Mutating a nanobody against ribosomal protein eL8

The target is eL8, an RNA-binding protein of the large ribosomal subunit of Archaeoglobus fulgidus. The site considered here is a mostly helical surface, bordered by loops, on which charged and hydrophobic side chains lie close together.

Target sequence: MYVRFEVPEDMQNEALSLLEKVRESGKVKKGTNETTKAVERGLAKLVYIAEDVDPPEIVAHLPLLCEEKNVPYIYVKSKNDLGRAVGIEVPCASAAIINEGELRKELGSLVEKIKGLQK

The binder is a nanobody of 120 residues, whose framework carries the loops CDR1, CDR2 and CDR3.

Starting sequence: QVQLVESGGGLVQAGGSLRLSCAASGSVSNILLMGWYRQAPGKQRELVAAISSAGIYLYGDFVKGRFTISRGNAKNTVYLQMNSLSVEDTAVYYCAALQLIGGAKANFYWGQGTQVTVSS

The predicted pose of the binder on its target:
Amino acid sequence: MYVRFEVPEDMQNEALSLLEKVRESGKVKKGTNETTKAVERGLAKLVYIAEDVDPPEIVAHLPLLCEEKNVPYIYVKSKNDLGRAVGIEVPCASAAIINEGELRKELGSLVEKIKGLQK
Amino acid sequence: QVQLVESGGGLVQAGGSLRLSCAASGSVSNILLMGWYRQAPGKQRELVAAISSAGIYLYGDFVKGRFTISRGNAKNTVYLQMNSLSVEDTAVYYCAALQLIGGAKANFYWGQGTQVTVSS
Repeated sequence: MYVRFEVPEDMQNEALSLLEKVRESGKVKKGTNETTKAVERGLAKLVYIAEDVDPPEIVAHLPLLCEEKNVPYIYVKSKNDLGRAVGIEVPCASAAIINEGELRKELGSLVEKIKGLQK
Repeated sequence: QVQLVESGGGLVQAGGSLRLSCAASGSVSNILLMGWYRQAPGKQRELVAAISSAGIYLYGDFVKGRFTISRGNAKNTVYLQMNSLSVEDTAVYYCAALQLIGGAKANFYWGQGTQVTVSS
């Protein structure tokens, strides 16, 4: 439906780990409203979209918006896992890294891997 | 509560055009996204076109310049101009709105749908 490419599980785990670390030293937006606004404003550096969003139409615009704005995005299987990664006690349908803090190299490496999946 | 009312569907020959319209009424503040989804028999609903509250226009990959979403003079009305239609565009077209309620919560609203049928 809104999942446009497959992400290997180990890459999903790498991405979730990065998000947890960026939360400590950088800046993250949580939830679809804040994520959407961040992409529209050109602030988002990497967008996370859960694959199990119900109804899926809540996040269906994000892949298209990200592609329009040239923002990398990645899928993770579980909104519960995404919620935990961004430090909230509820499921999180989408999130965005705004500032990678101390993790510039790790973010850059992950983004290059993501680009490889979309070819 | 948001109510969405579509019109403009119908039967059209391949290569032809239709214009859909949708009006939102009720509690229409804080609509983040408004537009159209479609659902063909046996398929999942897919995003056709939308306008965000920041004025960003979104189109599904299959649209590729054939459809144009626009906003009416009344800001709670959107139109979908559909040109160069093919039989693969046959579906029920639903007006949709994503509304921010408060904090991170949002409601998603559907219209009743309007049938578009493209004959060969």

Residues are numbered sequentially along each chain, not by an antibody scheme. Each round mutates the template, meaning the best design so far. Every structure, and every gain, loss or tie, is computed rather than measured.

Round 1 applies S52T+G103L, in CDR2 and CDR3. The starting design cannot be placed reliably on the target, so the contacts of its Ser52 and Gly103 are unknown. For this binder, the pair is predicted to help binding, and the variant becomes the template. Thr52 hydrogen bonds to target Glu40, while Leu103 grazes target Lys30 and Asn33. The branched threonine may hold its hydroxyl toward the carboxylate, but neither mutation can be credited alone.

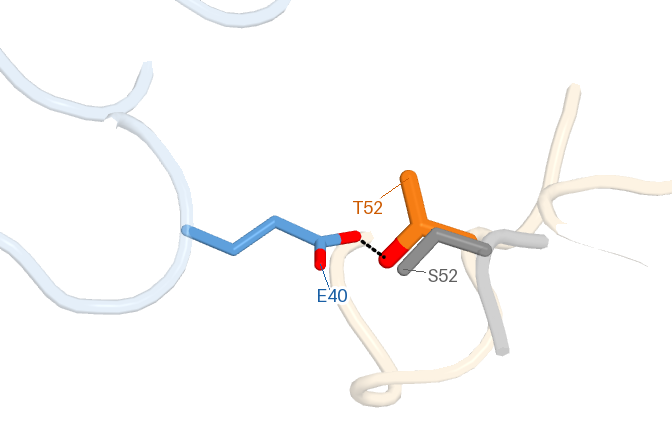
S52T beside target Glu40, with the old side chain gray, the new one orange and the target residue blue. Dashes in these pictures mark polar contacts in a single prediction; only those that persist from model to model count as bonds in the text.

Round 2 makes L100V+F108Y in CDR3, where Leu100 rests on target Asn33 and Phe108 on target Glu57. The predicted verdict is a severely impaired binder, and the template stays. The variant has no dependable pose. A shorter side chain at 100 or an added hydroxyl at 108 could disturb the packing.

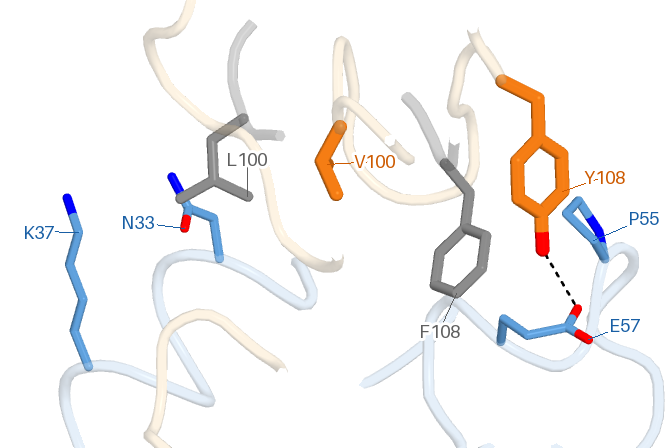
L100V+F108Y with target Asn33, Lys37, Pro55 and Glu57.

Round 3 tries Y59I on a CDR2 tyrosine that only brushes target Leu64. When it is applied, contact with the target should weaken, so Tyr59 is kept. No reliable pose emerges, and so faint an original contact does not explain the loss.

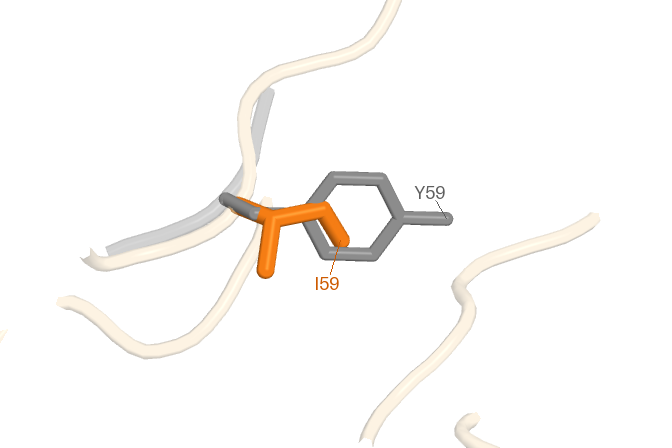
Y59I, with the old binder laid onto the new pose.

Round 4 makes L103V, shortening the CDR3 residue that grazes target Lys30 and Asn33. Benchmarked against the template, the variant ranks slightly higher for predicted binding and replaces it. Val103 makes no lasting target contact in this model, so the contacts leave the small gain unexplained.

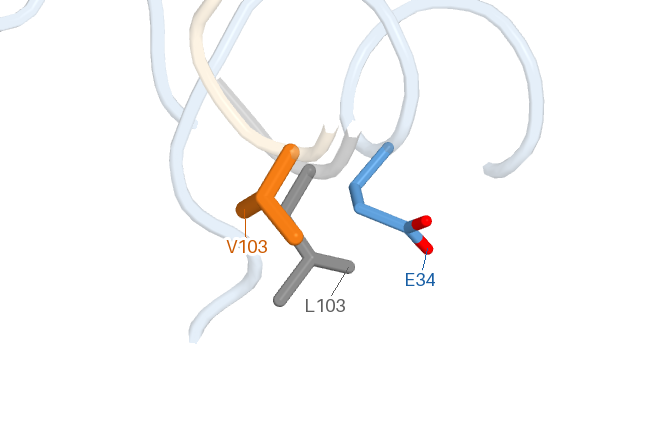
L103V with target Glu34.

Round 5 combines I56Y+L100N. Ile56 in CDR2 lies against target Leu65, and Leu100 in CDR3 against target Asn33. The pair is predicted to weaken binding and is dropped. The variant cannot be placed with confidence. Both mutations replace an aliphatic side chain with a more polar one, and either may spoil a close fit.

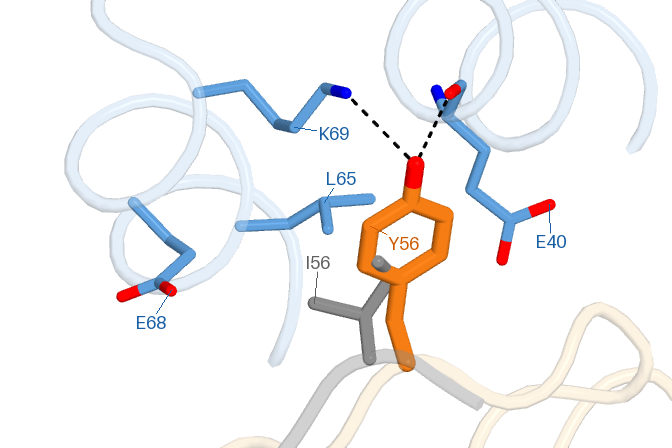
I56Y with target Glu40, Leu65, Glu68 and Lys69.

Round 6 introduces L33N in CDR1, where the leucine sits against target His61. The predicted outcome is a gain of affinity, and the mutation enters the template. The binder's new Asn33 only skims that histidine. Less contact does not itself explain a gain, but it suggests that tight packing here is dispensable.

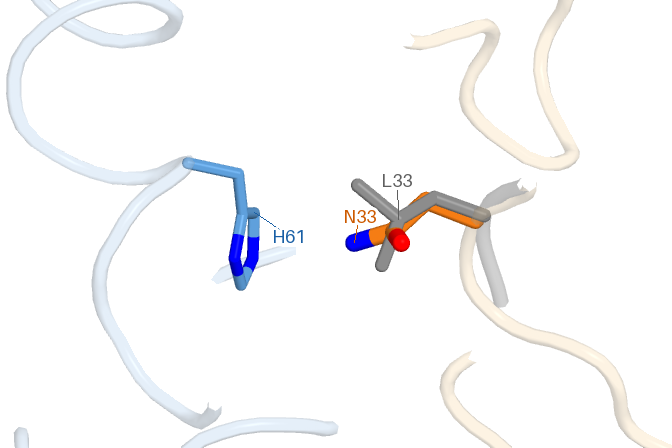
L33N with target His61.

Round 7 changes the same residue with N33F, replacing the asparagine that skims target His61. For this binder, the mutation is expected to hinder binding greatly, so asparagine stays. No trustworthy pose remains. A rigid aromatic ring may be too bulky for the space beside the histidine.

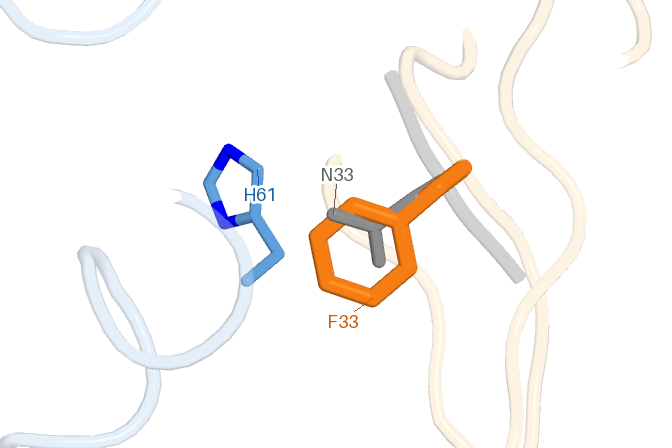
N33F with target His61.

Round 8 applies V28I+Y57T+L58I+G102S. Val28 in CDR1 and Gly102 in CDR3 have no stable target contact. In CDR2, Tyr57 brushes target Glu68, and Leu58 lies on target His61, Leu64 and Leu65. The computed verdict is a roughly equivalent binder, and the template stands. The new residues behave like the old ones. Elsewhere, binder Leu100 and Ala104 gain packing while binder Leu47 and Ala54 lose it, shifts that may cancel.

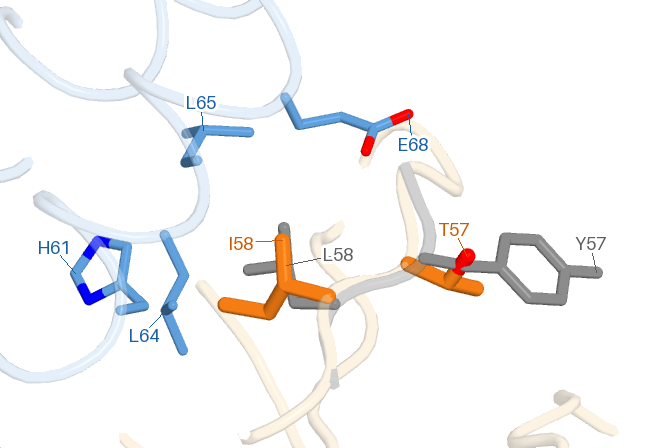
Y57T+L58I with target His61, Leu64, Leu65 and Glu68.

Round 9 tests A54L, enlarging a CDR2 alanine that rests on target Glu40. With it applied, binding is predicted to persist about unchanged, and Ala54 is retained. Leu54 lies against target Glu40 and Arg41 and makes a backbone hydrogen bond to Glu40, but framework Leu47 leaves target Leu64. Contact gained in one place may be paid for in another.

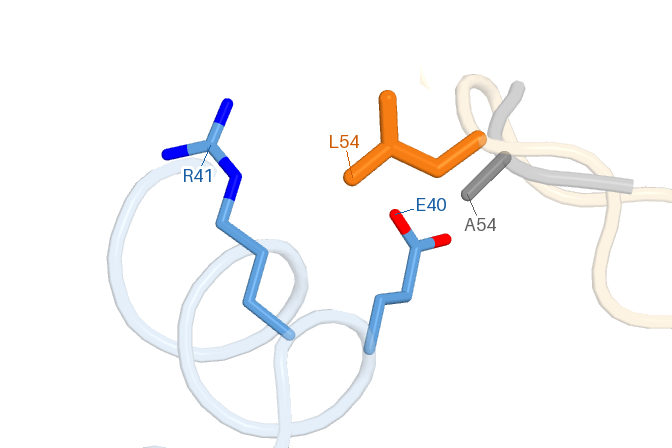
A54L with target Glu40 and Arg41.

Round 10 spans all three loops with L32D+N33L+L58I+F108L. Beforehand, binder Leu32 meets target Thr36, binder Asn33 skims target His61, Leu58 covers target His61, Leu64 and Leu65, and Phe108 meets target Glu57. Against the template, the variant ranks far higher for predicted binding, and all four mutations are carried forward.

Asp32 now forms a salt bridge with target Lys37, Leu33 again presses on target His61, and binder Ile58 and Leu108 keep their predecessors' partners. Thr52 adds packing against target Glu40, as does Leu100 against target Thr32. Pairing a carboxylate with a lysine is an attractive explanation, but this round cannot separate it from the other changes.

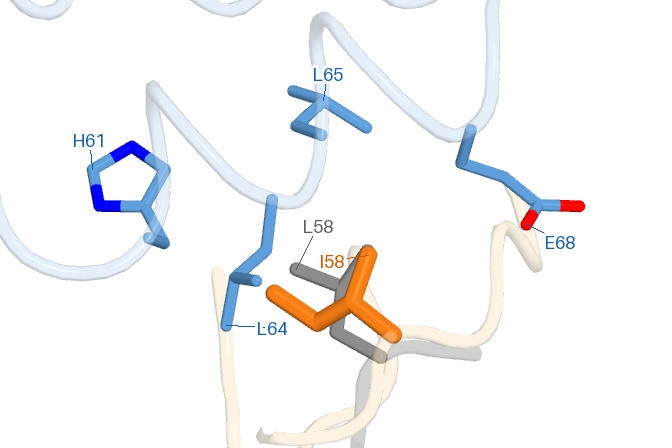
L58I with target His61, Leu64, Leu65 and Glu68.

Round 11 makes L100Q+A106Y in CDR3. Leu100 lies across target Thr32, Asn33 and Thr36, and Ala106 touches target Ile58. The pair is predicted to weaken binding sharply and is set aside. Gln100 hydrogen bonds to target Asn33 but leaves both threonines, while Tyr106 hydrogen bonds to the target backbone at Thr32 and Asn33. The salt bridge from binder Asp32 also disappears. New hydrogen bonds must repay the cost of stripping water from polar groups, and these may not make up for the lost packing.

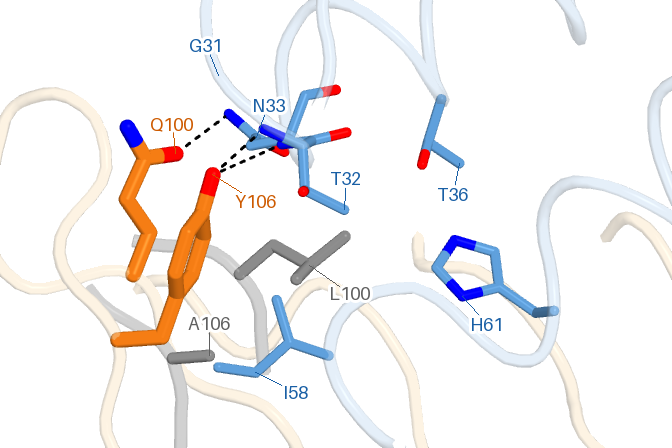
L100Q+A106Y with target Thr32, Asn33, Thr36 and Ile58.

Round 12 tries A106W on the same alanine beside target Ile58. The predicted outcome is essentially no change in affinity, so Ala106 remains. Trp106 covers target Pro55 as well as Ile58. The position appears to have room for a large ring, which points toward L100Q as the likelier cause of the previous loss.

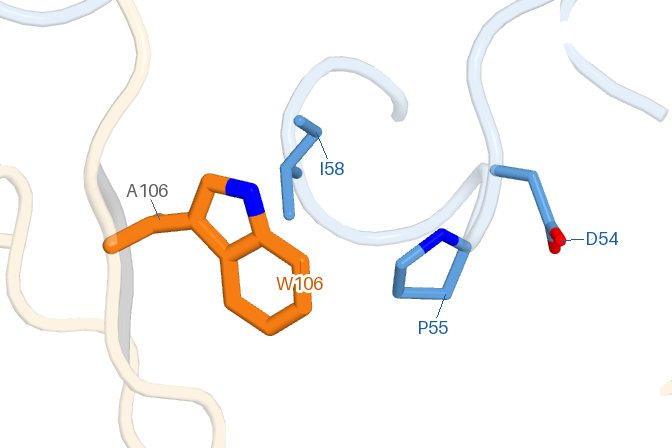
A106W with target Asp54, Pro55 and Ile58.

Round 13 applies A54L+Y57T+Q99R+V103P. In CDR2, Ala54 rests on target Glu40 and Tyr57 brushes target Glu68. In CDR3, Gln99 has no regular partner, and Val103 now grazes target Lys30, Gly31, Thr32 and Ile88. For this binder, the set is predicted to hinder binding and is not kept. The first three positions engage the target as before, but Pro103 settles on target Ile88, Val90 and Cys92, with a main-chain hydrogen bond to target Ala93. These added contacts do not explain the loss, though proline may strain the loop.

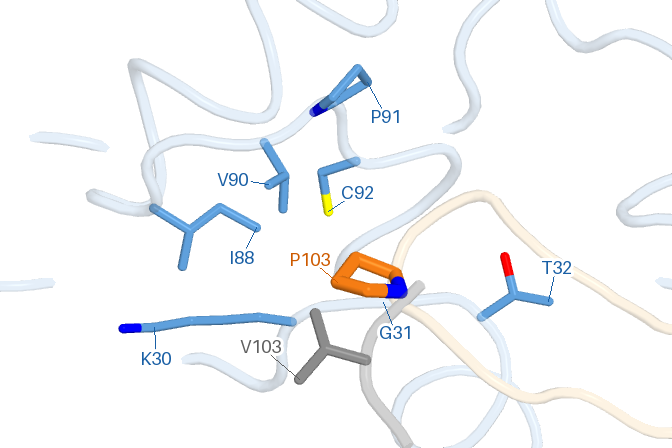
V103P with target Ile88, Val90, Pro91 and Cys92.

Round 14 isolates Y57T, at the CDR2 tyrosine that brushes target Glu68. The predicted verdict is a near-equivalent binder, and the template is unchanged. Thr57 touches that glutamate just as lightly, so the ring seems to contribute little. The salt bridge from binder Asp32 is absent in this model, a caution against giving it all the credit for round 10.

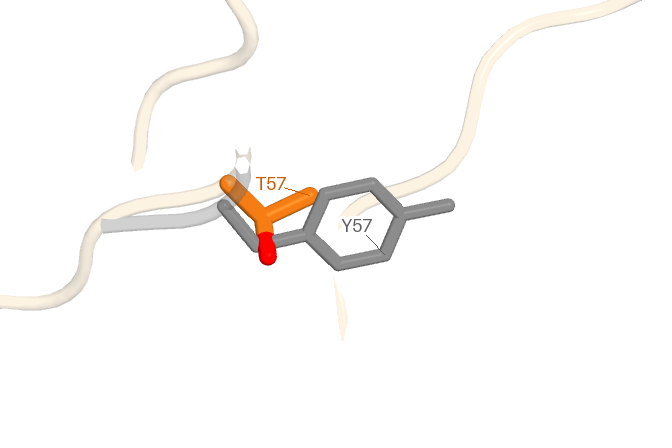
Y57T in the binder.

Round 15 pairs Y57R+I101N, changing the tyrosine near target Glu68 and a CDR3 isoleucine with no consistent target contact. With both applied, modelled binding should stay much the same, and neither is adopted. Arg57 only grazes target Glu68, and Asn101 finds no partner. Opposite charges probably gain little from so loose an encounter.

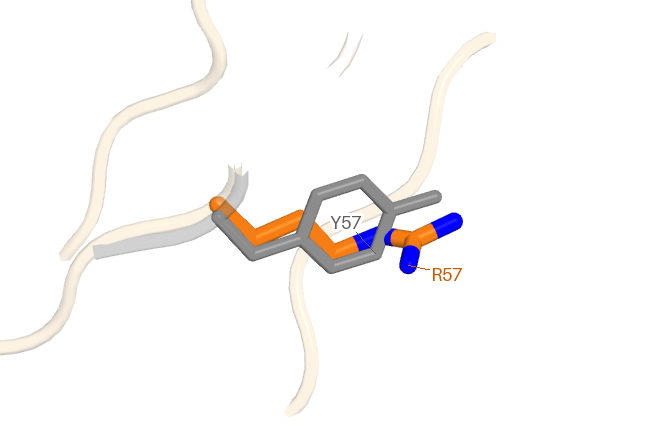
Y57R in the binder.

Round 16 makes D32F+S53T+A54L+I58L. In CDR1, Asp32 pairs with target Lys37. In CDR2, Ser53 skims target Glu40, Ala54 rests on it, and binder Ile58 covers target His61, Leu64 and Leu65. Compared with the template, the variant ranks far lower for predicted binding and is discarded. Phe32 trades the salt bridge for packing on target Thr36, Glu40 and His61, while the other three keep their partners. Binder Leu47 and Thr52 lose packing. Either the bulky, uncharged ring or the altered branching at 58 may seat the binder less well.

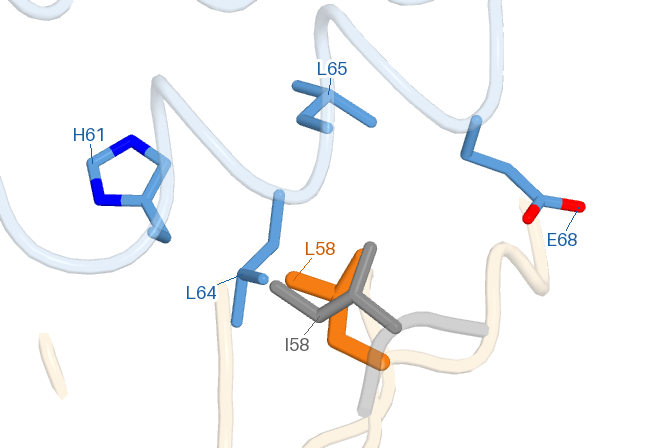
I58L with target His61, Leu64, Leu65 and Glu68.

Round 17 applies L33H+S53K+A54R+A106V across the three loops. Leu33 lies on target His61, Ser53 and Ala54 adjoin target Glu40, and Ala106 meets target Ile58. The set is predicted to weaken binding greatly, and the template holds. All four positions keep those neighbors. Arg54 hydrogen bonds to the backbone of target Glu40 but approaches target Arg41, while binder Asp32 loses its salt bridge and nears target Glu40. Repulsion between like charges is a plausible cause, and the ring at binder position 33 may contribute.

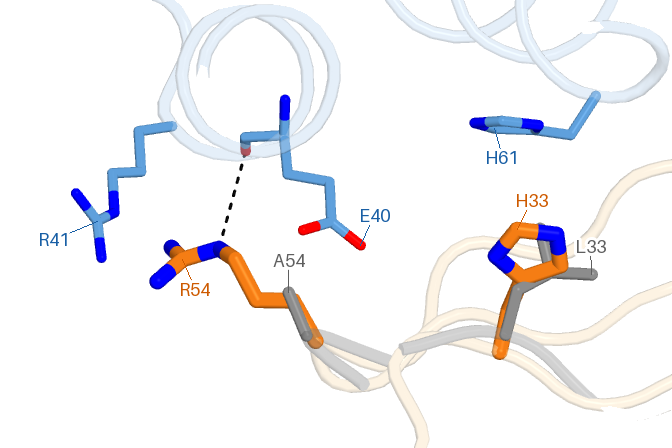
L33H+A54R with target Glu40, Arg41 and His61.

Round 18 tests L33A, trimming the CDR1 leucine that lies on target His61. The predicted outcome is no appreciable change in affinity, and Leu33 stays. Ala33 makes no persistent target contact. Together with the asparagine and phenylalanine variants, this suggests that the position tolerates lost contact better than added bulk.

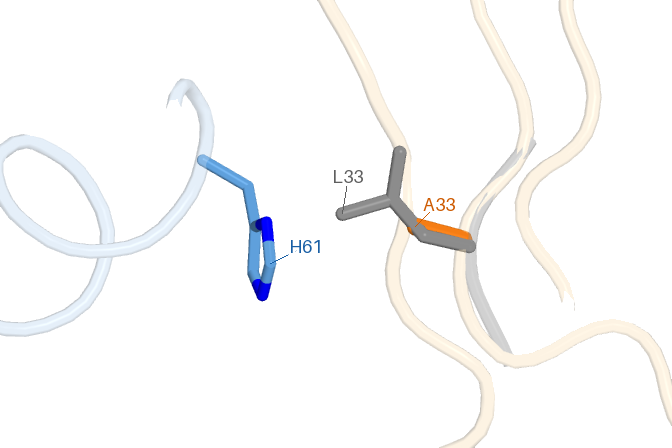
L33A with target His61.

Round 19 makes V103M in CDR3, where valine grazes target Lys30, Gly31, Thr32 and Ile88. For this binder, the mutation is expected to hinder binding, so valine is kept. Met103 presses more firmly on target Lys30 and Ile88, but binder Leu98 comes away from target Ile58. The longer side chain may shift the loop at the expense of other packing.

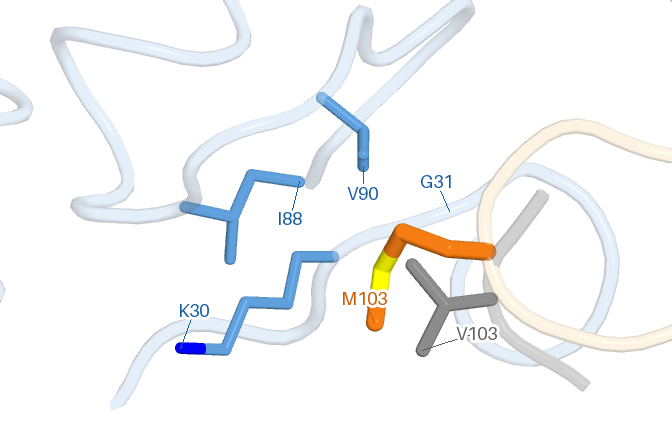
V103M with target Lys30, Gly31, Ile88 and Val90.

The best design overall is the template from round 10, which differs from the start by L32D+S52T+L58I+G103V+F108L. It ranks far above the start for predicted binding, and its interface is modelled with confidence.

Final sequence: QVQLVESGGGLVQAGGSLRLSCAASGSVSNIDLMGWYRQAPGKQRELVAAITSAGIYIYGDFVKGRFTISRGNAKNTVYLQMNSLSVEDTAVYYCAALQLIGVAKANLYWGQGTQVTVSS

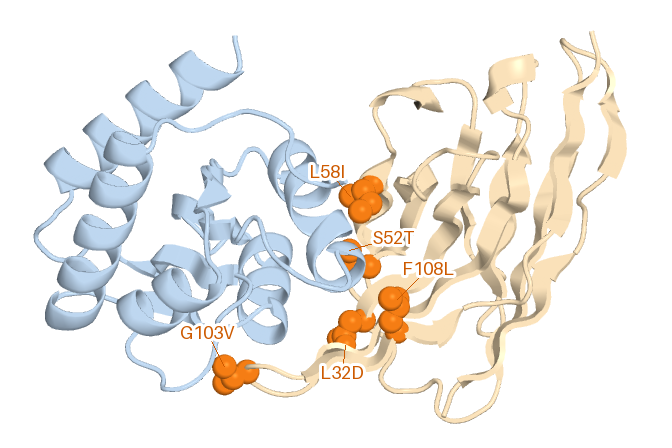
The whole final complex, with the target pale blue, the binder pale orange and the side chains that differ from the start as orange spheres.

Against this target, the predictions favor aliphatic packing on the helices, supported by well-placed polar groups. Binder Leu47, Ile56 and Ile58 cover the patch formed by target His61, Leu64 and Leu65. Binder Leu98 and Ala106 meet target Ile58, while binder Tyr37, Leu108 and Trp110 lie against target Glu57. Leu100 spans target Thr32, Asn33 and Thr36, and every variant replacing it ranks lower, though always with a second mutation present. The favored polar pairings are binder Thr52 with target Glu40, binder Asp32 with target Lys37, and framework Asp61 with target Arg4, although Asp61 also sits near the like charge of target Glu67.

Elsewhere in the binder, the predictions favor tyrosine at 59, a compact valine at 103 and a small or medium side chain at 33, while positions 57 and 106 accept varied sizes. They argue against an aromatic ring at 33 and methionine at 103. Less certainly, they disfavor a bulky ring at 32, shorter or polar residues at 100, and positive charge near target Arg41. Added contacts alone do not ensure better predicted binding, particularly when existing packing is given up to make them.